The target was coenzyme PQQ synthesis protein D (PqqD) from Acidobacteriaceae, and the binder was an antibody Fv.

Target sequence: MLTGNTTVQRVSHTIDAEFQDSLIMLDPVRGKYLALNAVGRRIWQLLEEPTTVDRLSATLLMEFDVPPTTCLDETRQLLERLSALELLQIDSHG

Starting design: VH: QVQLKESGPGLVAPSQSLSITCTVSGFSLSSRTMNWVRQPPEKGLEWLGMINKFGFTVYNSALKSRLSITKDNSKSQVFLKMNSLQTDDTARYYCAMNKDKGIIAYWGQGTLVTVSA VL: NIMMTQSPSSLAVSAGEKVTMSCKSSQSLSLDFTKKNYLAWYQQKPGQSPKLLIYWASTRASGVPDRFTGSGSGTDFTLTINSVQTEDLAVYYCHQGLDDYTFGGGTKLEIK

Folding the sequences together gives this model.
């Protein structure tokens, strides 16, 4: 479970390709693909450097101009999905 | 100068689909969020949904199964489609642009859609 | 959905009087880490489209006279017009911008 003060960062081993407004990621370690929509692509970009869930969420709220609850729910769901796929580094010192 | 103009069918039979076009000028759809809001005669406002600058859509959850919002940045047009119309869908339909940060600021004049047998 | 309840539904005042109207939400409209209340006020004059007056509970939109003041936080919000002008005849709607956007039912202001 991710909290607002949890530090997260994406892994660096995926091979990424843009397709229309989507991002397609290959995990060569597991031999699997993941497709992200425009919001997910931006989240993936922001995860290049370590950040907290709260800081990531604040940035996305400023950029995406959607209802805040929608933005926060999309972000949480994607982070949980990336964590389950072992594509996310998590530092839970809190 | 920001301008928004809705164009719709006026009269639609029940069970049919509604299609409305919002034509904009004075800004780029690739930089702004657009909303659809309706107002039944003599009643209040109901938000239908939005499309942000990236093409991401959010819909009123009560109406989501009947709604589709799309846009064409090159034509400066935003489109609303609503399926399975009933008489209580009679309303003035507005397109509206966010100023920024989730704030609906600029409204078109609206177009009246009447759903009648 | 977050329900927005406005009161009174209508009121009539003389020009120059102070008017206060209420908007209550069924849940808090604040987010701690943004420090914002996602509440806006709109004015709709007869035959016109809505016009933004106030956003983030208390920030006046550009070009809005300073007689319009928004206040409140959490679930309870107030729009105040300190000295009503004849052109302020309108219905006033509150709006929550936190989730699945909803508007209040409106407060109709009449000038005697």
């Amino acid at each position: 479970m991710l909290t607002g003060n949890t530090t997260v960062q994406r892994v660096s081993h995926t091979i990424d390709a843009e397709f229309q407004d989507s991002l397609i990621m290959l995990d060569p370690v597991r031999g699997k693909y993941l497709a992200l929509n425009a919001v997910g692509r931006r989240i993936w970009q922001l995860l290049e450097e370590p950040t907290t869930v709260d800081r990531l969420s604040a940035t996305l709220l400023m950029e995406f101009d959607v209802p805040p609850t929608t933005c926060l729910d999309e972000t949480r769901q994607l982070l949980e999905r990336l964590s389950a796929l072992e594509l996310l580094q998590i530092d839970s010192h809190g | 100068q920001v301008q928004l103009k809705e164009s719709g069918p006026g009269l639609v039979a029940p069970s049919q689909s509604l299609s409305i076009t919002c034509t904009v000028s004075g800004f780029s759809l690739s930089s702004r969020t657009m909303n659809w809001v309706r107002q039944p005669p003599e009643k209040g406002l109901e938000w239908l949904g939005m499309i942000n600058k990236f093409g991401f859509t959010v819909y009123n959850s009560a109406l989501k199964s009947r709604l589709s919002i799309t846009k064409d940045n090159s034509k400066s047009q935003v489109f609303l489609k609503m399926n399975s119309l009933q008489t209580d869908d009679t309303a003035r339909y507005y397109c509206a642009m966010n100023k920024d940060k989730g704030i609906i600021a600029y409204w078109g004049q609206g177009t009246l859609v009447t759903v009648s047998a | 959905n977050i329900m927005m309840t406005q009161s009174p539904s209508s009121l009539a005042v003389s020009a120059g009087e102070k008017v206060t109207m209420s908007c209550k939400s069924s849940q808090s409209l604040s987010l701690d880490f943004t420090k914002k209340n996602y509440l806006a006020w709109y004015q709709q004059k007869p035959g016109q489209s809505p016009k933004l007056l106030i956003y983030w509970a208390s920030t006046r939109a550009s070009g809005v006279p300073d007689r319009f003041t928004g206040s409140g936080s959490g679930t309870d919000f107030t729009l105040t017009i300190n000295s009503v002008q004849t052109e302020d005849l309108a219905v006033y709607y509150c709006h929550q911008g936190l989730d699945d956007y909803t508007f209040g039912g409106g407060t109709k202001l009449e000038i005697k």

The site comprised the target loop from Phe64 to Pro67, the helix before it (Asp54 to Met62), the helix after it (Pro68 to Glu74), and the nearby Asn37 and Ala38. Binder residues carry the prefix H: (heavy chain) or L: (light chain), and target residues carry none. Numbering is sequential along each chain. Each variant was made from, and compared with, the best design so far, called the template. All structures and effects on binding were computed, and none was measured experimentally.

## Variant 1: L:Gly97Ser

L:Gly97, in CDR-L3, only grazed Pro67 and Pro68. Replacing it with serine was predicted to make binding stronger, and the variant became the template.

The serine was just as marginal a contact, but the interface shifted around it. H:Lys101 gained contact with Asp65, L:Phe33 with Asp54 and L:Leu98 with Thr69, while L:Leu31 left Leu72 and L:Phe33 left Ala58. Serine has less backbone freedom than glycine, so it may have helped indirectly by steadying the loop.

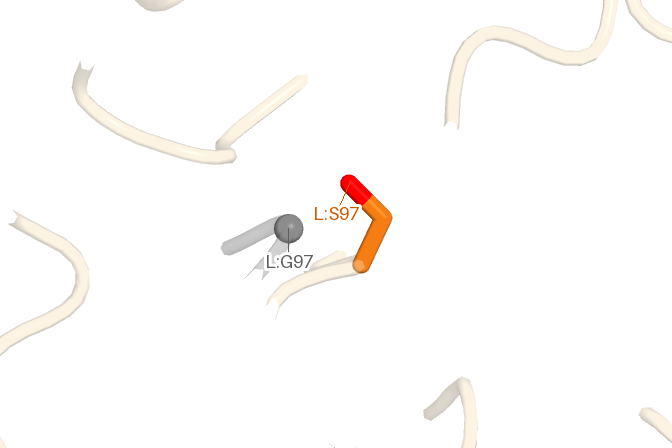
L:Gly97Ser is shown with the old residue in gray and the new in orange; target residues, blue in the close-ups, were too distant to be drawn here. These views use one predicted model apiece and draw its polar contacts as dashes; the description keeps to bonds found in a majority of the models.

## Variant 2: H:Phe54Tyr and L:Tyr38His

H:Phe54, in CDR-H2, lay against Ala38 and Phe64, and L:Tyr38, in CDR-L1, rested on Pro68. The variant carrying both edits was predicted to bind about as strongly as the template, which was retained.

H:Tyr54 kept Phe64 but lost Ala38, and the smaller L:His38 scarcely reached Pro68. Both positions seemed to tolerate another aromatic ring, although opposing effects of the two edits could not be excluded.

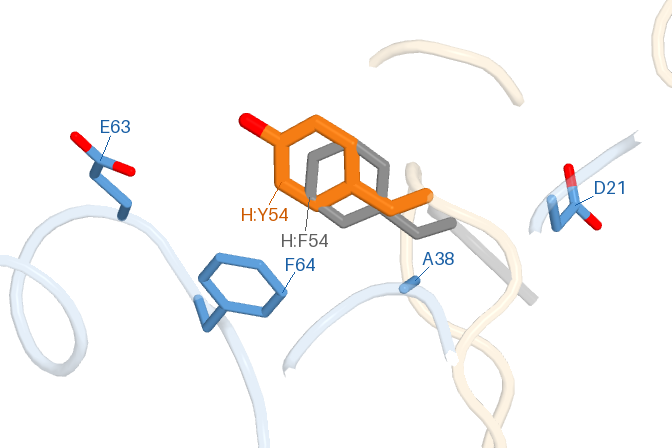
H:Phe54Tyr is shown with target residues Asp21, Ala38, Glu63 and Phe64.

## Variant 3: L:Phe33Leu

L:Phe33, in CDR-L1, touched Asp54, Ser57, Leu61 and Leu72. The computed result of changing it to leucine was a gain over the template, and the edit was carried forward.

The leucine kept Asp54, Ser57 and Leu61, gave up Leu72 and picked up Ala58. Its contacts thus all lay along one face of a single helix, where a compact, branched side chain may have fitted better than a broad ring.

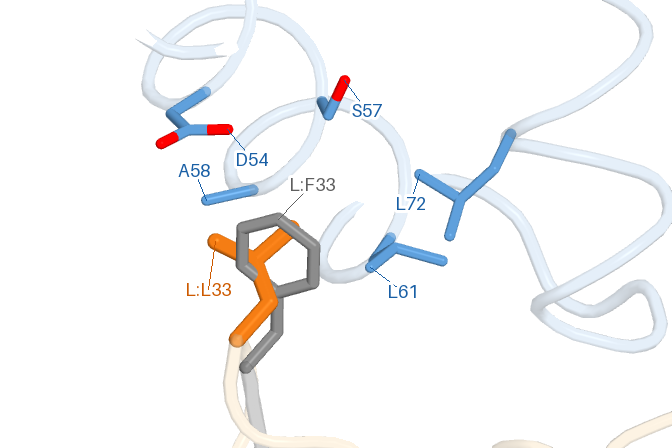
L:Phe33Leu is shown with target residues Asp54, Ser57, Ala58, Leu61 and Leu72.

## Variant 4: H:Asp100Ser

H:Asp100, in CDR-H3, made only glancing contact with Asp65. Serine here left predicted binding essentially unchanged, and the template stood.

The serine was equally peripheral, although H:Thr33 gained a hydrogen bond to the Asp65 backbone. Removing a negative charge near an acidic target residue might have relieved repulsion, but the two aspartates were probably too loosely associated for this to matter.

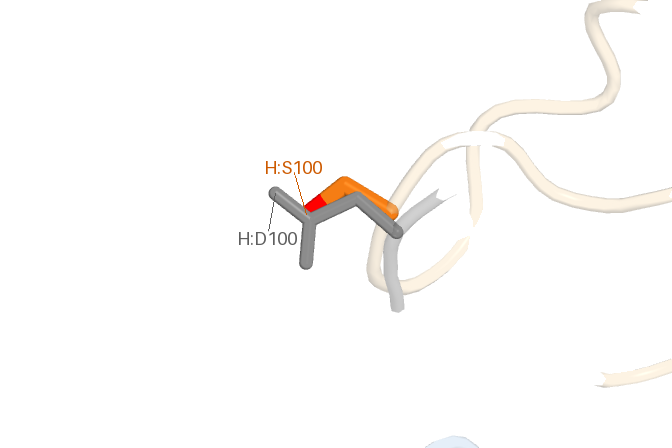
H:Asp100Ser is shown with no target residue near enough to be drawn.

## Variant 5: L:Asp99Ser

L:Asp99, in CDR-L3, sat against Thr69 and formed a hydrogen bond with it. The serine variant was expected to bind about as well as the template and was not adopted.

Serine preserved both the contact and the hydrogen bond, while H:Lys101 lost touch with Leu61. A neutral hydroxyl apparently served Thr69 as well as a carboxylate did, suggesting that the charge was dispensable.

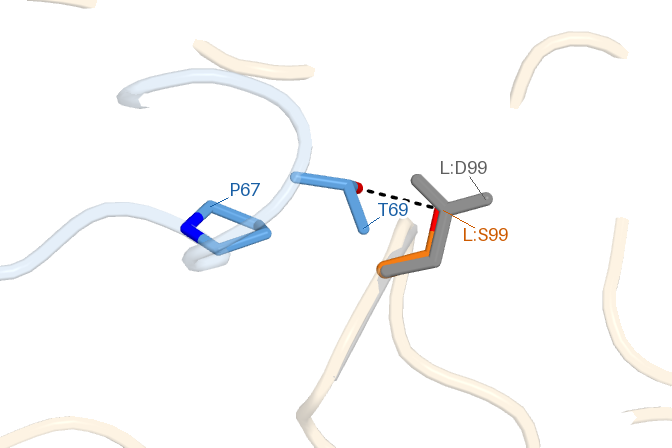
L:Asp99Ser is shown with target residues Pro67 and Thr69.

## Variant 6: H:Ser31Glu

H:Ser31, in CDR-H1, had no persistent contact with the target. With glutamate in its place, the predicted result was near parity with the template, which was kept.

The longer, charged side chain found no steady partner either. The position probably lay outside the working interface.

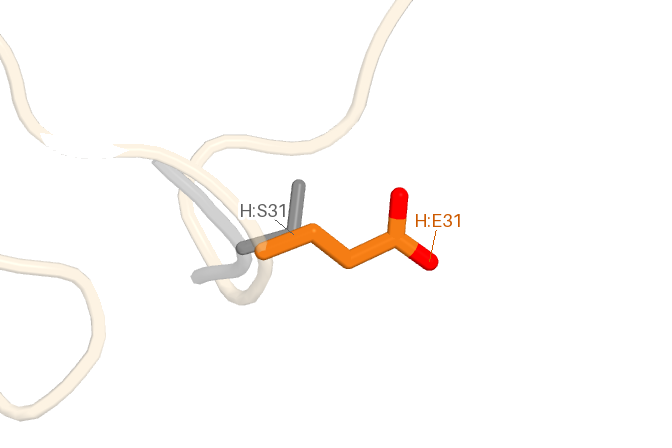
H:Ser31Glu is shown with no target residue within drawing range.

## Variant 7: H:Asn52Leu

In the template, H:Asn52 of CDR-H2 lightly brushed Phe64, Asp65 and Val66. Changing it to leucine made no appreciable difference to modelled binding, and the edit was dropped.

The leucine settled against Asp65 and Val66, and H:Asn98 gained packing with Asp65. However, H:Met50, H:Phe56 and H:Val58 all lost contact with Val66. The new side chain seemed to take over a hydrophobic surface that its neighbors had already covered.

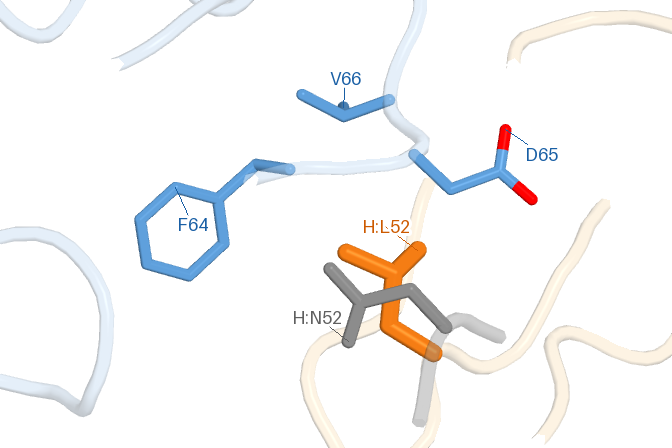
H:Asn52Leu is shown with target residues Phe64, Asp65 and Val66.

## Variant 8: L:Leu98Ile

L:Leu98, in CDR-L3, contacted Pro68 and Thr69, and its backbone was hydrogen-bonded to both the backbone and the side chain of Thr69. The isoleucine variant was computed to bind about as strongly as the template, which remained in place.

Isoleucine kept Pro68 and the hydrogen bonds but no longer packed against Thr69, and H:Lys101 lost Leu61. Main-chain bonds can survive a change of side chain, which probably explained the tolerance.

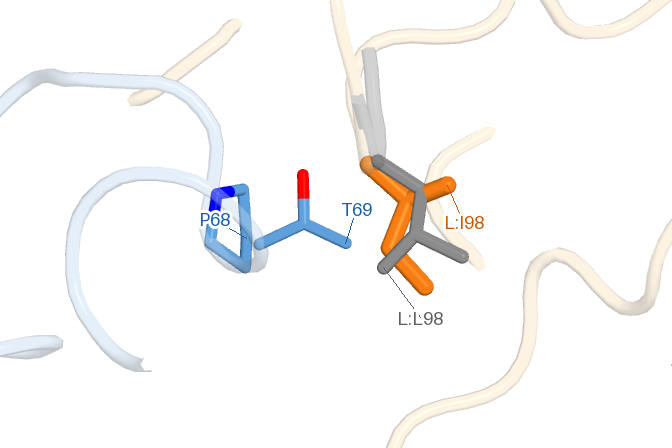
L:Leu98Ile is shown with target residues Pro68 and Thr69.

## Variant 9: H:Asp100Lys and L:Tyr38Leu

H:Asp100 lay at the fringe of Asp65, and L:Tyr38 rested on Pro68. The predicted result for the pair of edits was a loss relative to the template, and neither was kept.

H:Lys100 still only skimmed Asp65, so reversing the charge produced no evident salt bridge. L:Leu38 maintained contact with Pro68, while H:Lys101 lost Leu61 and L:Leu33 lost Asp54. Aromatic rings pack well against proline, and removing this one may have been costly, which would fit the tolerance of histidine in variant 2. The lysine could equally have been responsible, as neither edit was tested alone.

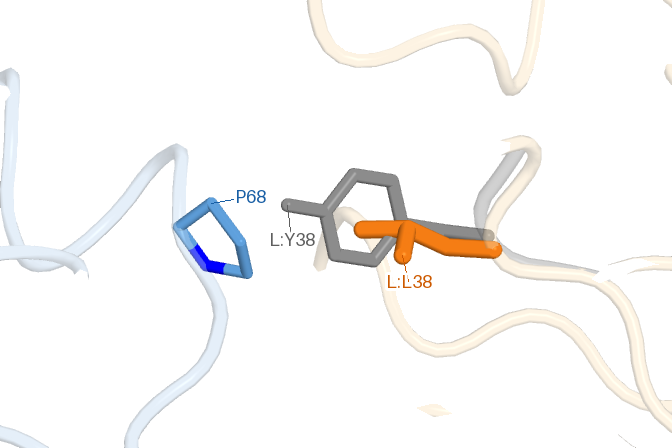
L:Tyr38Leu is shown with target residue Pro68.

## Variant 10: H:Gly102Phe

H:Gly102, in CDR-H3, formed a hydrogen bond to Asp65 through its backbone. Phenylalanine here was predicted to weaken binding, and the template was retained.

The hydrogen bond survived, and the ring reached Leu61, Asp65, Val66 and Pro68. At the same time, H:Lys101 and L:Leu33 lost Leu61, and L:Leu31 lost Pro68. The bulky side chain probably crowded its neighbors away from the target, and it may also have strained a loop conformation suited to glycine.

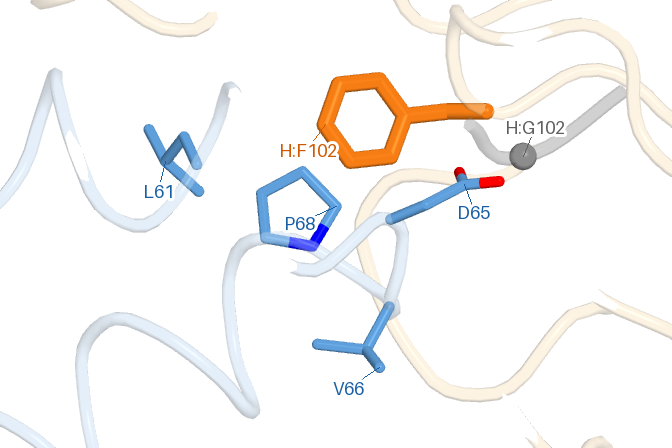
H:Gly102Phe is shown with target residues Leu61, Asp65, Val66 and Pro68.

## Variant 11: H:Thr33Gln

H:Thr33, in CDR-H1, lay against Asp65 and was hydrogen-bonded to it. The glutamine variant was expected to bind less strongly than the template and was set aside.

Glutamine still touched Asp65 but made no hydrogen bond to it. In addition, H:Met50 lost Pro67 and H:Lys101 lost Leu61. The short threonine presumably held its hydroxyl at a suitable distance from the carboxylate, a geometry that the longer, more flexible amide did not reproduce.

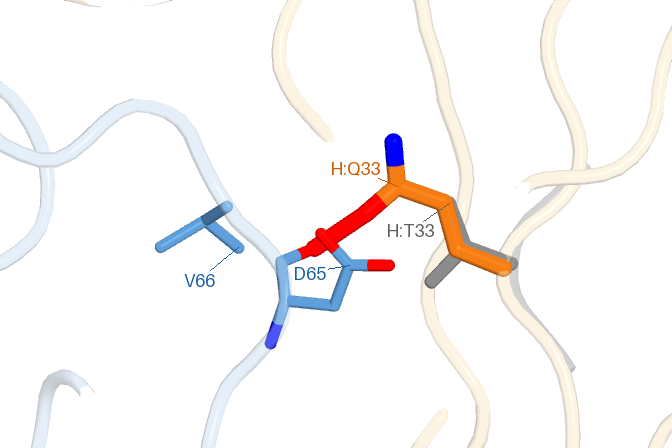
H:Thr33Gln is shown with target residues Asp65 and Val66.

## Variant 12: H:Lys101Leu and L:Lys36Ile

H:Lys101, in CDR-H3, ran alongside Leu61, Met62, Glu63 and Asp65 and formed a hydrogen bond to the Met62 backbone. L:Lys36, in CDR-L1, had no lasting target contact. Together, the edits gave a predicted gain over the template, and both were carried forward.

H:Leu101 retained only Met62 and Asp65, without the hydrogen bond, and L:Ile36 remained out of contact. L:Leu31 moved from Pro68 to Leu61, and H:Phe56 lost Val39. Leucine may have suited the nonpolar Met62 while avoiding the cost of partly burying a charge. An indirect effect of L:Ile36 on CDR-L1 was also possible, so neither edit could be credited alone.

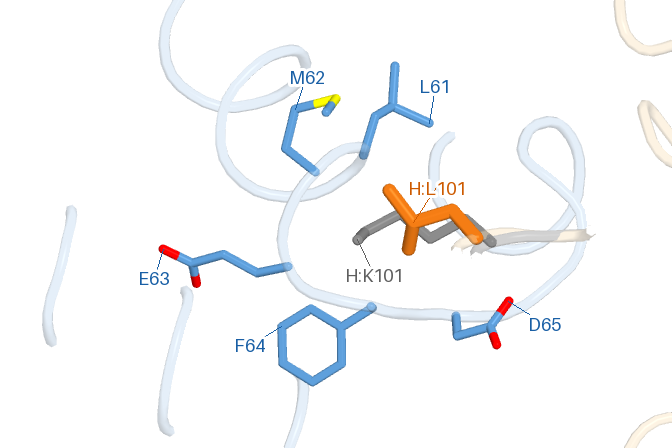
H:Lys101Leu is shown with target residues Leu61, Met62, Glu63, Phe64 and Asp65.

## Variant 13: H:Val58Leu

H:Val58, in CDR-H2, touched Val66 and Pro67. Enlarging it to leucine left computed binding about the same, and the template was unchanged.

The leucine held Pro67 but not Val66, and H:Phe56 lost Glu74. This nonpolar patch appeared to accept either aliphatic residue, with no benefit from the extra length.

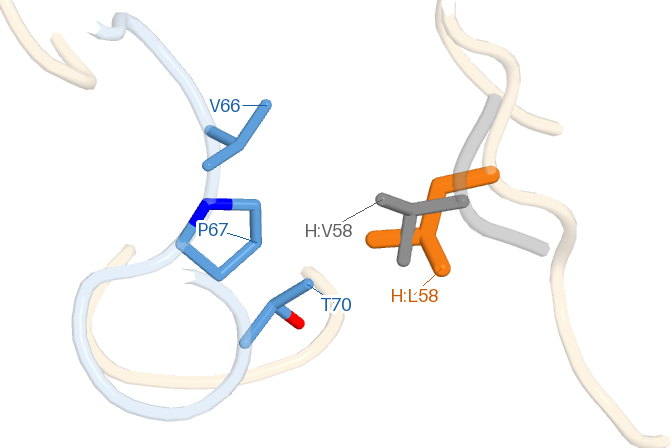
H:Val58Leu is shown with target residues Val66, Pro67 and Thr70.

## Variant 14: H:Phe54Leu

H:Phe54 again lay against Ala38 and Phe64. The leucine variant was predicted to bind about as well as the template and did not replace it.

Leucine preserved both contacts. Taken with the tyrosine of variant 2, this suggested that a sizable, largely nonpolar side chain sufficed beside Phe64 and that an aromatic ring was not required.

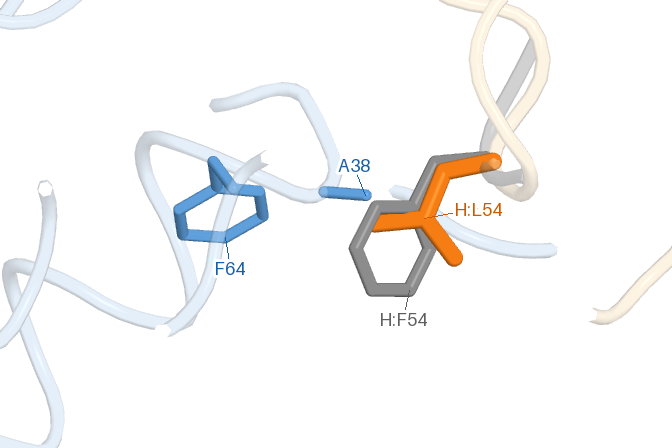
H:Phe54Leu is shown with target residues Ala38 and Phe64.

## Variant 15: L:Asp99Ile

L:Asp99 still contacted Thr69 and shared a hydrogen bond with it. With isoleucine, the computed result was a loss relative to the template, and the edit was discarded.

Isoleucine touched Thr69 but could not supply the hydrogen bond. Elsewhere, H:Phe56 gained Val39 and L:Leu33 gained Ser57 and Ala58, while L:Leu31 lost Leu61. Because serine had preserved both the bond and predicted binding in variant 5, the missing polar group was the likeliest cause.

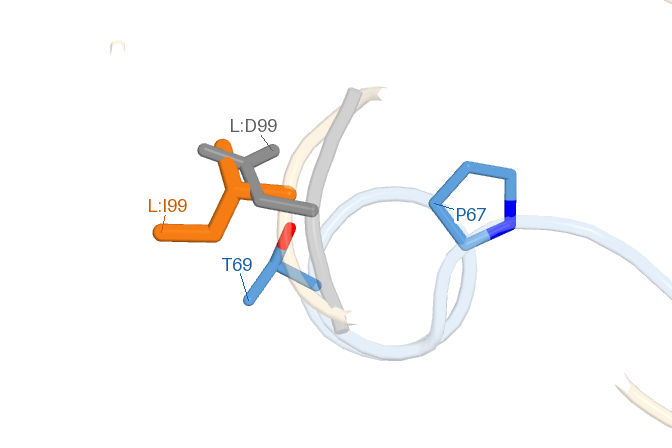
L:Asp99Ile is shown with target residues Pro67 and Thr69.

## Final design

The best design was variant 12, which carried L:Gly97Ser, L:Phe33Leu, H:Lys101Leu and L:Lys36Ile. It was predicted to bind far more strongly than the starting design, and its interface was modelled with confidence.

Final sequence: VH: QVQLKESGPGLVAPSQSLSITCTVSGFSLSSRTMNWVRQPPEKGLEWLGMINKFGFTVYNSALKSRLSITKDNSKSQVFLKMNSLQTDDTARYYCAMNKDLGIIAYWGQGTLVTVSA VL: NIMMTQSPSSLAVSAGEKVTMSCKSSQSLSLDLTKINYLAWYQQKPGQSPKLLIYWASTRASGVPDRFTGSGSGTDFTLTINSVQTEDLAVYYCHQSLDDYTFGGGTKLEIK

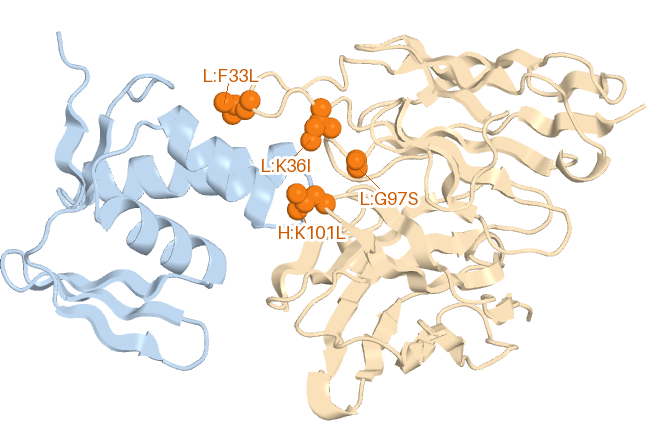
The final complex is shown with the target in pale blue, the binder in pale orange and the side chains that differ from the start as orange spheres.

## What the predictions favored

The modelled interface rested on two polar anchors. Asp65 was hydrogen-bonded by H:Thr33, H:Asn98 and the backbone of H:Gly102, and Thr69 by L:Asp99 and the backbone of L:Leu98. The predictions favored the short hydroxyl side chain at H:33, glycine at H:102, and a small hydrogen-bonding residue, aspartate or serine, at L:99.

Between and around these anchors, they favored nonpolar cover. H:Met50, H:Phe56, H:Val58 and L:Tyr101 shared the Val66–Pro67 surface, L:Tyr38 and L:Leu98 met Pro68, and phenylalanine or leucine at H:54 covered Ala38 and Phe64. Beside Leu61, leucine was preferred to phenylalanine at L:33. Leucine at H:101, against Met62, was favored in combination with L:Ile36, and serine was preferred to glycine at L:97 despite little direct contact.

The predictions argued against giving up the side-chain hydrogen bonds at H:33 or L:99, placing a bulky ring at H:102, or combining L:Leu38 with H:Lys100. Changing the charge at the periphery brought no predicted benefit when tested alone, and neither did adding hydrophobic contacts that displaced existing ones.